The target is an archaeal sulfurtransferase of the TusA family.

Target sequence: MVQKKLDIKGVVCPFCVLNVKTALDEMNAGDELIVVSDHPPAAKDSIPAFARMNGFQCSVQSTESGLWELSIKK

Starting antibody Fv, with heavy (HC) and light (LC) chains each numbered sequentially: VH: QVHLQQSGAELLRPGTSVKMSCKASGYTFTSSQIGWTKQRPGHGLEWIGDIWPSYDYTNYNEKFKGKATLTADKSSSTAYMQFSSLTSEDSAIYYCARPDEEVAGLQILVYWGQGTSVTVSS VL: DIILTQDELSNPVTSGESVSISCRSSKSLEHNVGFSLLNWFLQRPGQSPQLLIYLASNRASGVSDRFSGSGSGTDFTLEISRVKAEDVGVYYCQQMFQEPRTFGGGTKLEIK

Folding the sequences together gives this model.
Amino acid sequence: MVQKKLDIKGVVCPFCVLNVKTALDEMNAGDELIVVSDHPPAAKDSIPAFARMNGFQCSVQSTESGLWELSIKK
Amino acid sequence: QVHLQQSGAELLRPGTSVKMSCKASGYTFTSSQIGWTKQRPGHGLEWIGDIWPSYDYTNYNEKFKGKATLTADKSSSTAYMQFSSLTSEDSAIYYCARPDEEVAGLQILVYWGQGTSVTVSS
Amino acid sequence: DIILTQDELSNPVTSGESVSISCRSSKSLEHNVGFSLLNWFLQRPGQSPQLLIYLASNRASGVSDRFSGSGSGTDFTLEISRVKAEDVGVYYCQQMFQEPRTFGGGTKLEIK
């Protein structure tokens, strides 16, 4: 299992999901992507929906006010 | 099945306002954004803005800031768009729409309401 | 704003033939991660828009394989094979590369 980090603070939809998809496309099954976002629609809706559609496990955790960390397992 | 039912046609005078509705059914209203699009004959389609009912979040086309106000009522599963200071340029068909699950992360509108015709006349 | 230019079709199309519809963008729509942020919609007479193609070349669920999209950067094409009466309407391209999202002016398809 390899863990990769992706910082998308300042990025808004639809680019949030596109960045996540590109990162995951370079990873192997069982690897984990850690995503940092400050965009509520991405953290609460777009990225989780993308993960669900692809069968990836996704969890979301608020780390500070206005900041989210997502864990996506491929 | 997902359905977006829009309010009926409006005939209005310049300088007034209008509030049109988009009632959602067939899905959990707070699970998806609602986007609004303007269609004028001869001018094609224009994006107005999106609302995320669950997050109290809106994103407007700069052209429509101050003109359009997007709101949502979770208890009635209804999104609203209000236009102020109407002019003849506001005469158009207005659509509400949402993405489907396939393109949800891309904000591409798939399920469309039937449209609300607004006519502004002197 | 990004301007999308769509040419008019010069003549009505004969049923069963193929047609190409073009869309040219004033700015490249290619994201630095390799996606072209251009979509195609069909609006049939009296109906709401229908998504046909997203991200330049991906066919939406339930859309006939007679529709295909191609292109990247600034030049995009929608191909319609074996044109049928149900394909009559106005075809719009849409970019999502830069806000505000914008549409092309539309290309009307008619069958003779």
């Amino acid at each position: 299992m390899v863990q990769k980090k992706l910082d998308i603070k300042g990025v808004v939809c639809p680019f949030c999901v596109l960045n996540v998809k590109t990162a995951l496309d370079e990873m192997n099954a069982g690897d984990e992507l850690i995503v940092v976002s400050d965009h509520p629609p991405a953290a609460k809706d777009s990225i989780p929906a993308f993960a669900r559609m692809n069968g990836f496990q996704c969890s979301v955790q608020s780390t500070e006010s206005g900041l989210w960390e997502l864990s996506i397992k491929k | 099945q997902v359905h977006l039912q829009q309010s009926g046609a409006e005939l209005l005078r310049p300088g007034t306002s209008v509030k049109m509705s988009c009632k959602a059914s067939g899905y959990t209203f707070t699970s998806s954004q609602i986007g609004w699009t303007k269609q004028r004959p001869g001018h094609g389609l224009e994006w107005i803005g999106d609302i995320w009912p669950s997050y109290d979040y809106t994103n407007y086309n700069e052209k429509f800031k101050g003109k359009a106000t997007l709101t949502a009522d979770k208890s009635s599963s209804t999104a609203y768009m209000q236009f102020s200071s109407l002019t003849s340029e506001d005469s158009a068909i207005y659509y509400c729409a949402r993405p489907d699950e396939e393109v949800a992360g891309l904000q591409i509108l798939v399920y469309w309401g039937q449209g609300t015709s607004v006519t502004v006349s002197s | 704003d990004i301007i999308l230019t769509q040419d008019e079709l010069s003549n009505p199309v004969t049923s069963g033939e193929s047609v190409s519809i073009s869309c040219r963008s004033s700015k490249s729509l290619e994201h630095n991660v390799g996606f072209s942020l251009l979509n195609w919609f069909l609006q049939r007479p009296g109906q709401s828009p229908q998504l046909l193609i997203y991200l330049a070349s991906n066919r939406a669920s339930g859309v006939s394989d007679r529709f295909s999209g191609s292109g990247s950067g600034t030049d995009f094409t929608l191909e319609i094979s074996r044109v049928k009466a149900e394909d009559v309407g106005v075809y719009y391209c849409q970019q999502m590369f830069q806000e505000p999202r914008t549409f092309g002016g539309g290309t009307k398809l008619e069958i003779k």

Every structure and binding effect here is computed, and however plausible, none has been measured.

## HC 55 and 57

What does HC Y55N + Y57I do to CDR-H2? Y55 lies against target K44 and D45, and Y57 against H39 and P41. Computed binding goes down sharply. No reliable pose emerges, perhaps because the smaller side chains cannot replace the rings' broad surfaces.

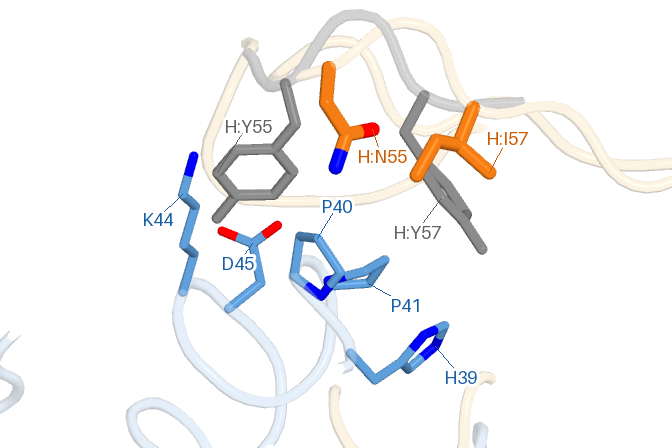
HC Y55N + Y57I near target H39, P41, K44 and D45, with old side chains gray, new ones orange and target residues blue. Only one of the repeated predictions is pictured each time, with dashes for its possible hydrogen bonds; the text follows the consensus of the predictions, so the two can differ.

## HC 57 and 105

How do two arginines, HC Y57R + G105R, fare? Y57 covers target H39 and P41, while G105 in CDR-H3 grazes P14, V17 and S46. The variant comes out far behind in the prediction. Its placement is uncertain, and either long, charged side chain could be responsible.

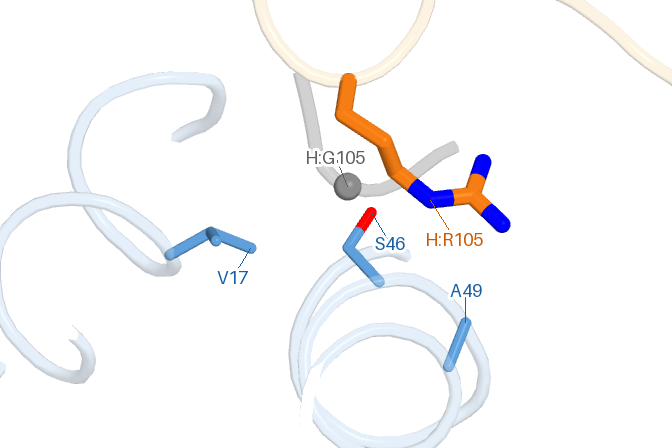
HC G105R beside target V17, S46 and A49.

## LC 96

Does LC M96V matter, when this CDR-L3 methionine only brushes target P14 and F15? It is predicted to improve binding, and becomes the incumbent. V96 just reaches P14, while HC Y55 gains contact with target P40 and HC Q107 with P14. The compact valine may let neighboring loops settle closer.

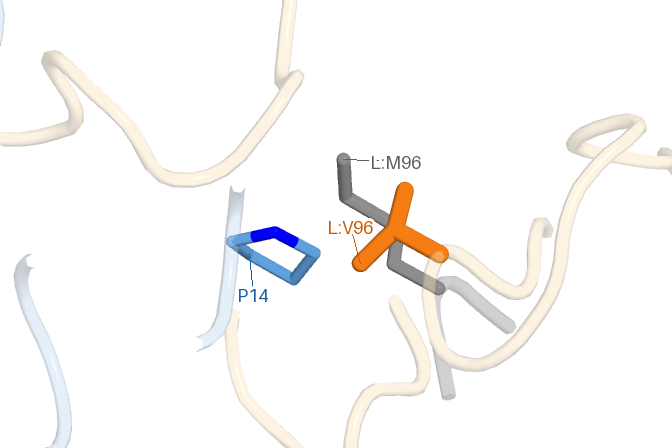
LC M96V beside target P14.

## HC 55 and 106

What follows from HC Y55H + L106E? Y55 now rests on target P40, P41 and K44, and L106 in CDR-H3 on L18. The modelled interaction gets much weaker. There is no dependable pose; a charge against greasy L18 is a plausible cause, though the histidine may contribute.

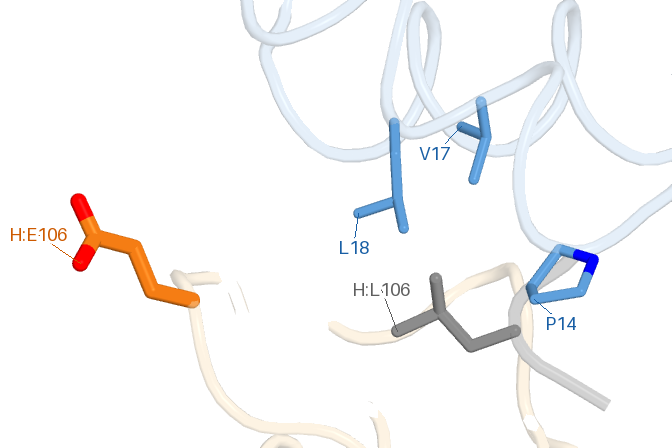
HC L106E, overlaid on the incumbent's pose, with target P14, V17 and L18.

## HC 106

And HC L106V, which keeps the residue touching target L18 hydrophobic? This change is expected to reduce affinity greatly. No convincing complex forms, suggesting that hydrophobicity is not enough: valine is shorter and branches nearer the backbone.

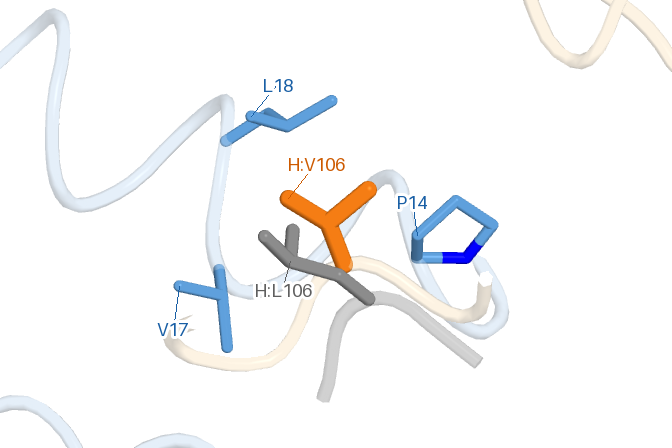
HC L106V near target P14, V17 and L18.

## Tryptophans at HC 55 and 106

What about HC Y55W + L106W, enlarging the residues on target P40, P41 and K44 and on L18? Computed binding goes down. W55 keeps P40 and K44 but not P41, W106 spreads across V17, L18, K21 and F50, and LC L37 loses target F15. The added bulk may disturb the surrounding fit.

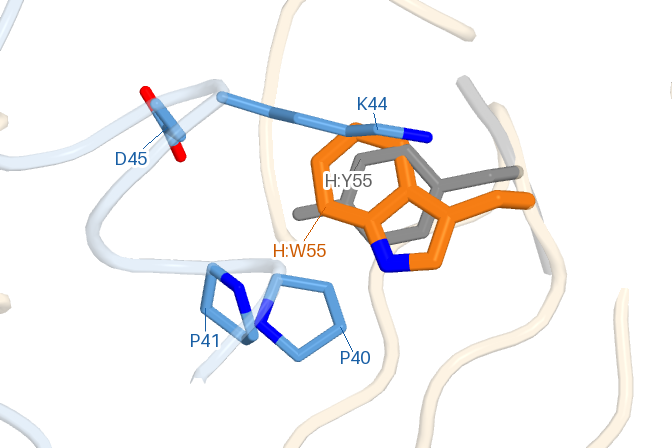
HC Y55W with target P40, P41, K44 and D45.

## HC 106 and 107

How does CDR-H3 respond to HC L106I + Q107I? L106 meets target L18, and Q107 meets C13 and P14. The pair is predicted to impair binding severely. With no trustworthy pose, we can only suspect that branching beside the backbone suits this loop poorly at one or both positions.

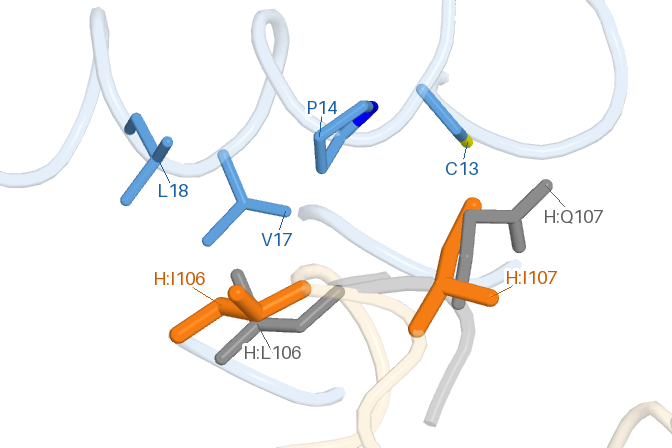
HC L106I + Q107I near target C13, P14, V17 and L18.

## HC 105

What happens with HC G105F, where glycine skims target C13, P14, V17 and S46? The modelled interaction weakens greatly. F105 does reach V17, but HC W52 loses target D45, HC Q107 loses P14, and LC F97 loses F15. Glycine probably permits a close approach that a large side chain blocks.

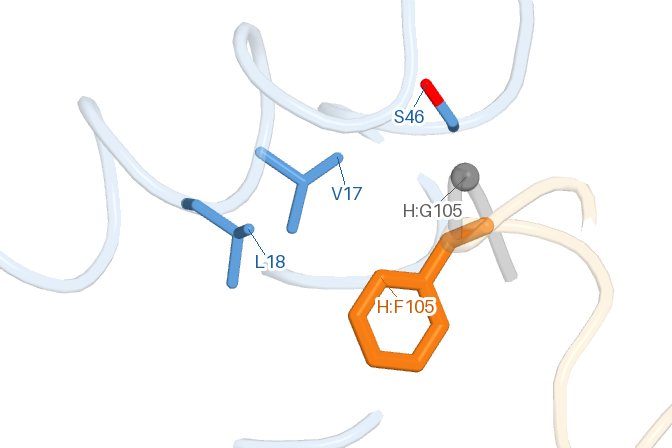
HC G105F with target V17, L18 and S46.

## HC 57 and 105 again

Where does HC Y57W + G105M lead? Y57 spans target H39, P40 and P41, and G105 lies lightly against C13, P14, V17 and S46. Computed binding drops steeply. The complex cannot be placed reliably, which fits crowding at 105, although the tryptophan's share is unknown.

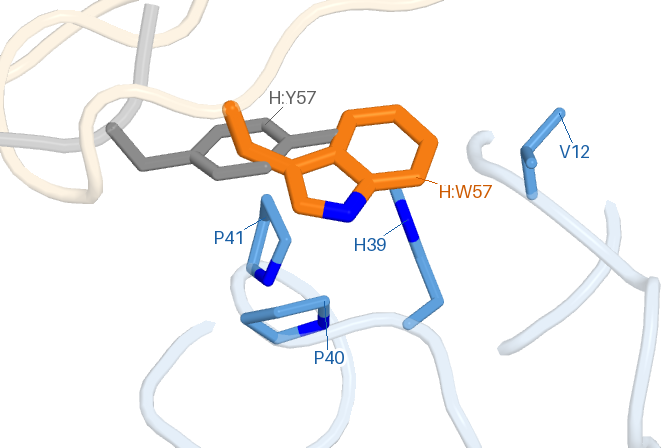
HC Y57W near target V12, H39, P40 and P41.

## HC 55 and LC 31

What comes of HC Y55D + LC H31Y? Y55 sits on target P40, P41 and K44, and H31 in CDR-L1 on F15. The variant comes out ahead in the prediction and is the new incumbent. D55 forms a salt bridge with K44, while Y31 covers F15 and L18 and hydrogen-bonds to N19; LC V33 loses target T22. Charge pairing and a hydroxyl-tipped ring both suit their surroundings, but their contributions cannot be separated.

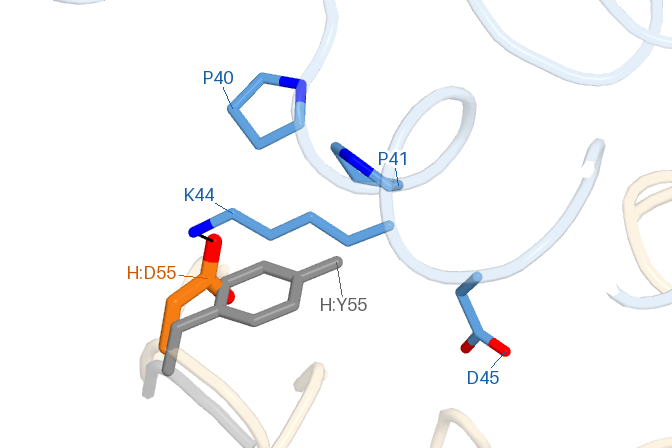
HC Y55D with target P40, P41, K44 and D45.

## HC 104

What does HC A104L bring to a CDR-H3 position that hardly reaches target V17 and A49? It is expected to reduce affinity. L104 contacts D45 and S46, HC E101 gains target M53, and the hydrogen bond to D45 passes from HC W52 to HC S54. These contacts do not explain the decline.

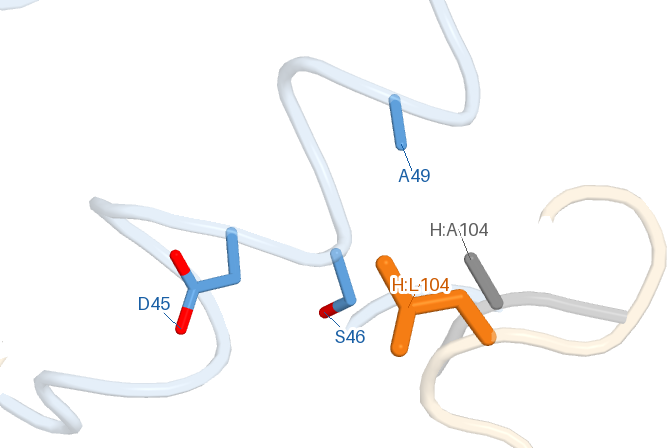
HC A104L with target D45, S46 and A49.

## A ring at HC 106

How does HC L106F compare with the leucine against target L18? It falls far behind in the prediction. F106 touches V17 and L18, and LC N32 gains a hydrogen bond to target T22, while HC W52 loses its bond to D45. Shape seems to matter more than size, since the variant with the larger tryptophan suffered less, albeit alongside another change.

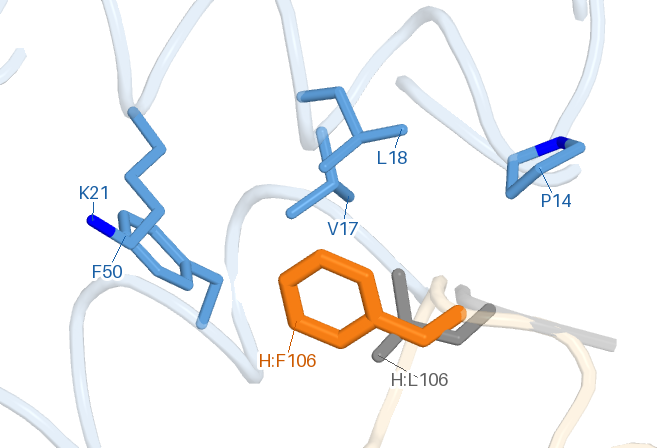
HC L106F among target P14, V17, L18, K21 and F50.

## LC 35 and 37

What if CDR-L1 trades rings through LC F35M + L37Y? F35 starts against target L18 and K21, and L37 against F15 and L18. The modelled interaction becomes far weaker. No credible pose remains; losing the flat surface at 35 or crowding 37 could each spoil this hydrophobic fit.

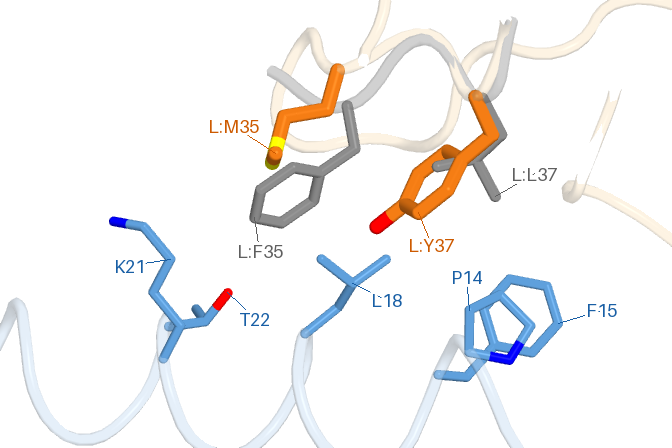
LC F35M + L37Y, overlaid on the incumbent's pose, with target F15, L18 and K21.

## HC 52 and 57

What is the effect of HC W52H + Y57V? W52 touches target P41 and D45, hydrogen-bonding to the latter, and Y57 covers H39, P40 and P41. This is predicted to impair binding heavily. The pose is unresolved, possibly because prolines pack well against broad aromatic faces and both side chains have shrunk.

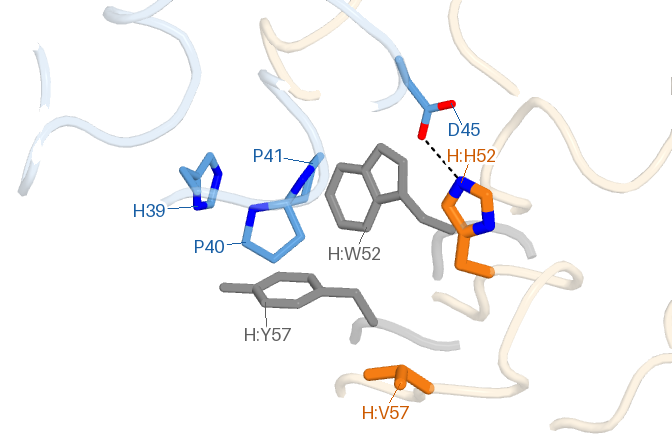
HC W52H + Y57V near target H39, P40, P41 and D45.

## HC 33 and LC 31

How does HC Q33Y + LC Y31Q turn out? Q33 in CDR-H1 grazes target D45, while Y31 engages F15, L18 and N19. Computed binding goes far down. No pose is dependable; glutamine may miss the ring's packing, or the new tyrosine may crowd D45.

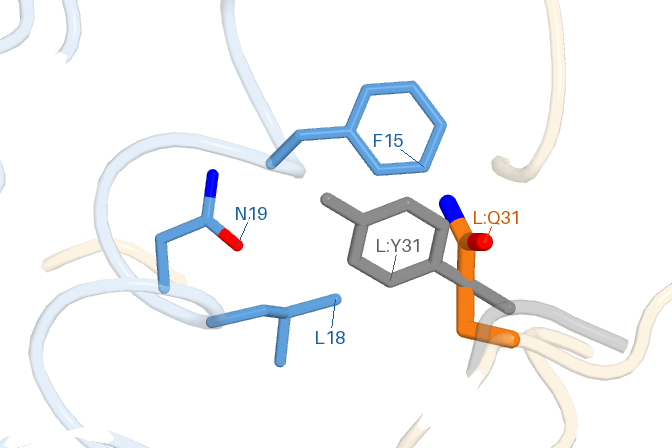
LC Y31Q, overlaid on the incumbent's pose, with target F15, L18 and N19.

## HC 104 and 108

What about HC A104L + I108A? A104 brushes target V17 and A49, and I108, also in CDR-H3, has no lasting target contact. Together they are expected to enhance affinity, and the variant takes over as incumbent. L104 again meets D45 and S46, and HC S54 replaces HC W52 as D45's hydrogen-bond partner. W52 also gains target C13, and HC D55 gains P40.

Since A104L alone lowered computed binding, I108A makes the difference here, though A108 has no steady target contact either. It may give the loop room to accommodate leucine, but it was never tried alone.

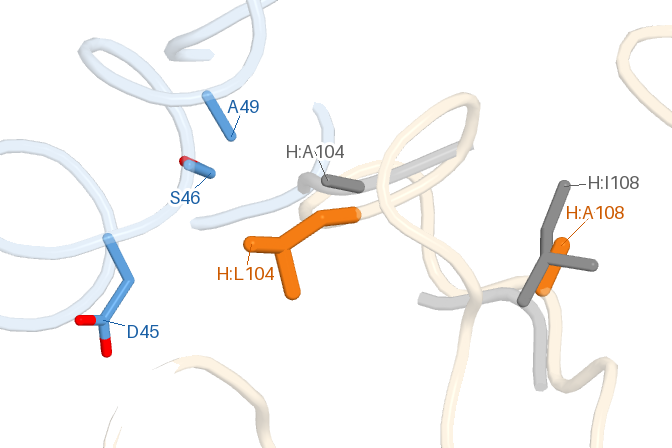
HC A104L + I108A with target D45, S46 and A49.

## LC 32

Does LC N32G matter, where the CDR-L1 asparagine skims target N19 and T22? Computed binding is essentially unchanged, so the incumbent stays. G32 makes no persistent contact, suggesting that the asparagine contributes little.

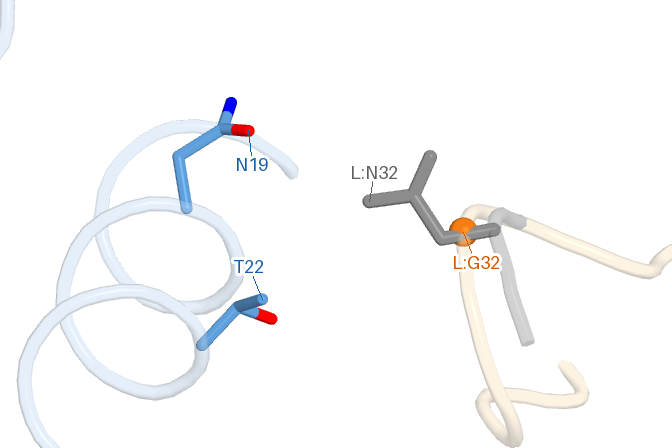
LC N32G near target N19 and T22.

## What the target asks for

The best design carries HC Y55D + A104L + I108A and LC H31Y + M96V, and comes out far ahead of the start in the prediction.

Its sequence: VH: QVHLQQSGAELLRPGTSVKMSCKASGYTFTSSQIGWTKQRPGHGLEWIGDIWPSDDYTNYNEKFKGKATLTADKSSSTAYMQFSSLTSEDSAIYYCARPDEEVLGLQALVYWGQGTSVTVSS VL: DIILTQDELSNPVTSGESVSISCRSSKSLEYNVGFSLLNWFLQRPGQSPQLLIYLASNRASGVSDRFSGSGSGTDFTLEISRVKAEDVGVYYCQQVFQEPRTFGGGTKLEIK

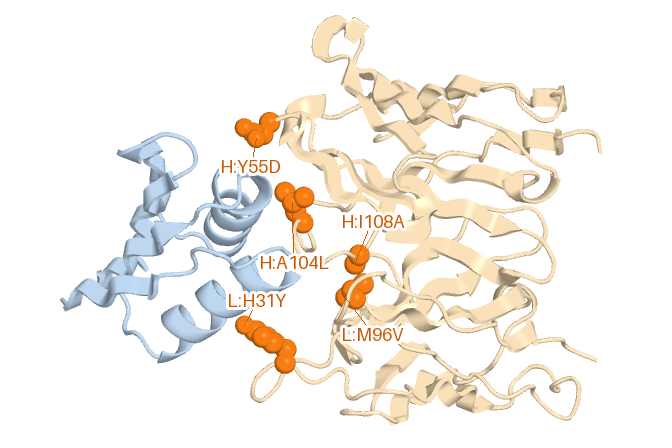
The final complex, with the target pale blue, the binder pale orange and the changed side chains as orange spheres.

The predictions favor hydrophobic cover for the target's P14 to L18 stretch: leucine at HC 106, with LC Y31, F35, L37 and F97 around F15 and L18. Y31 adds a hydrogen bond to N19, and HC Q107 lies against C13 and P14. Around target P40 and P41, they favor keeping the aromatic HC W52 and Y57. The target's charges find polar partners, with HC D55 at K44, HC E101 at R52 and HC S54 at D45.

They also favor compact residues just off the interface: valine at LC 96, and alanine at HC 108 when HC 104 is leucine. They disfavor bulk in place of HC G105, every tested replacement of HC L106, and HC A104L alone. Extra contacts do not guarantee stronger predicted binding when the surrounding loops must shift to make them.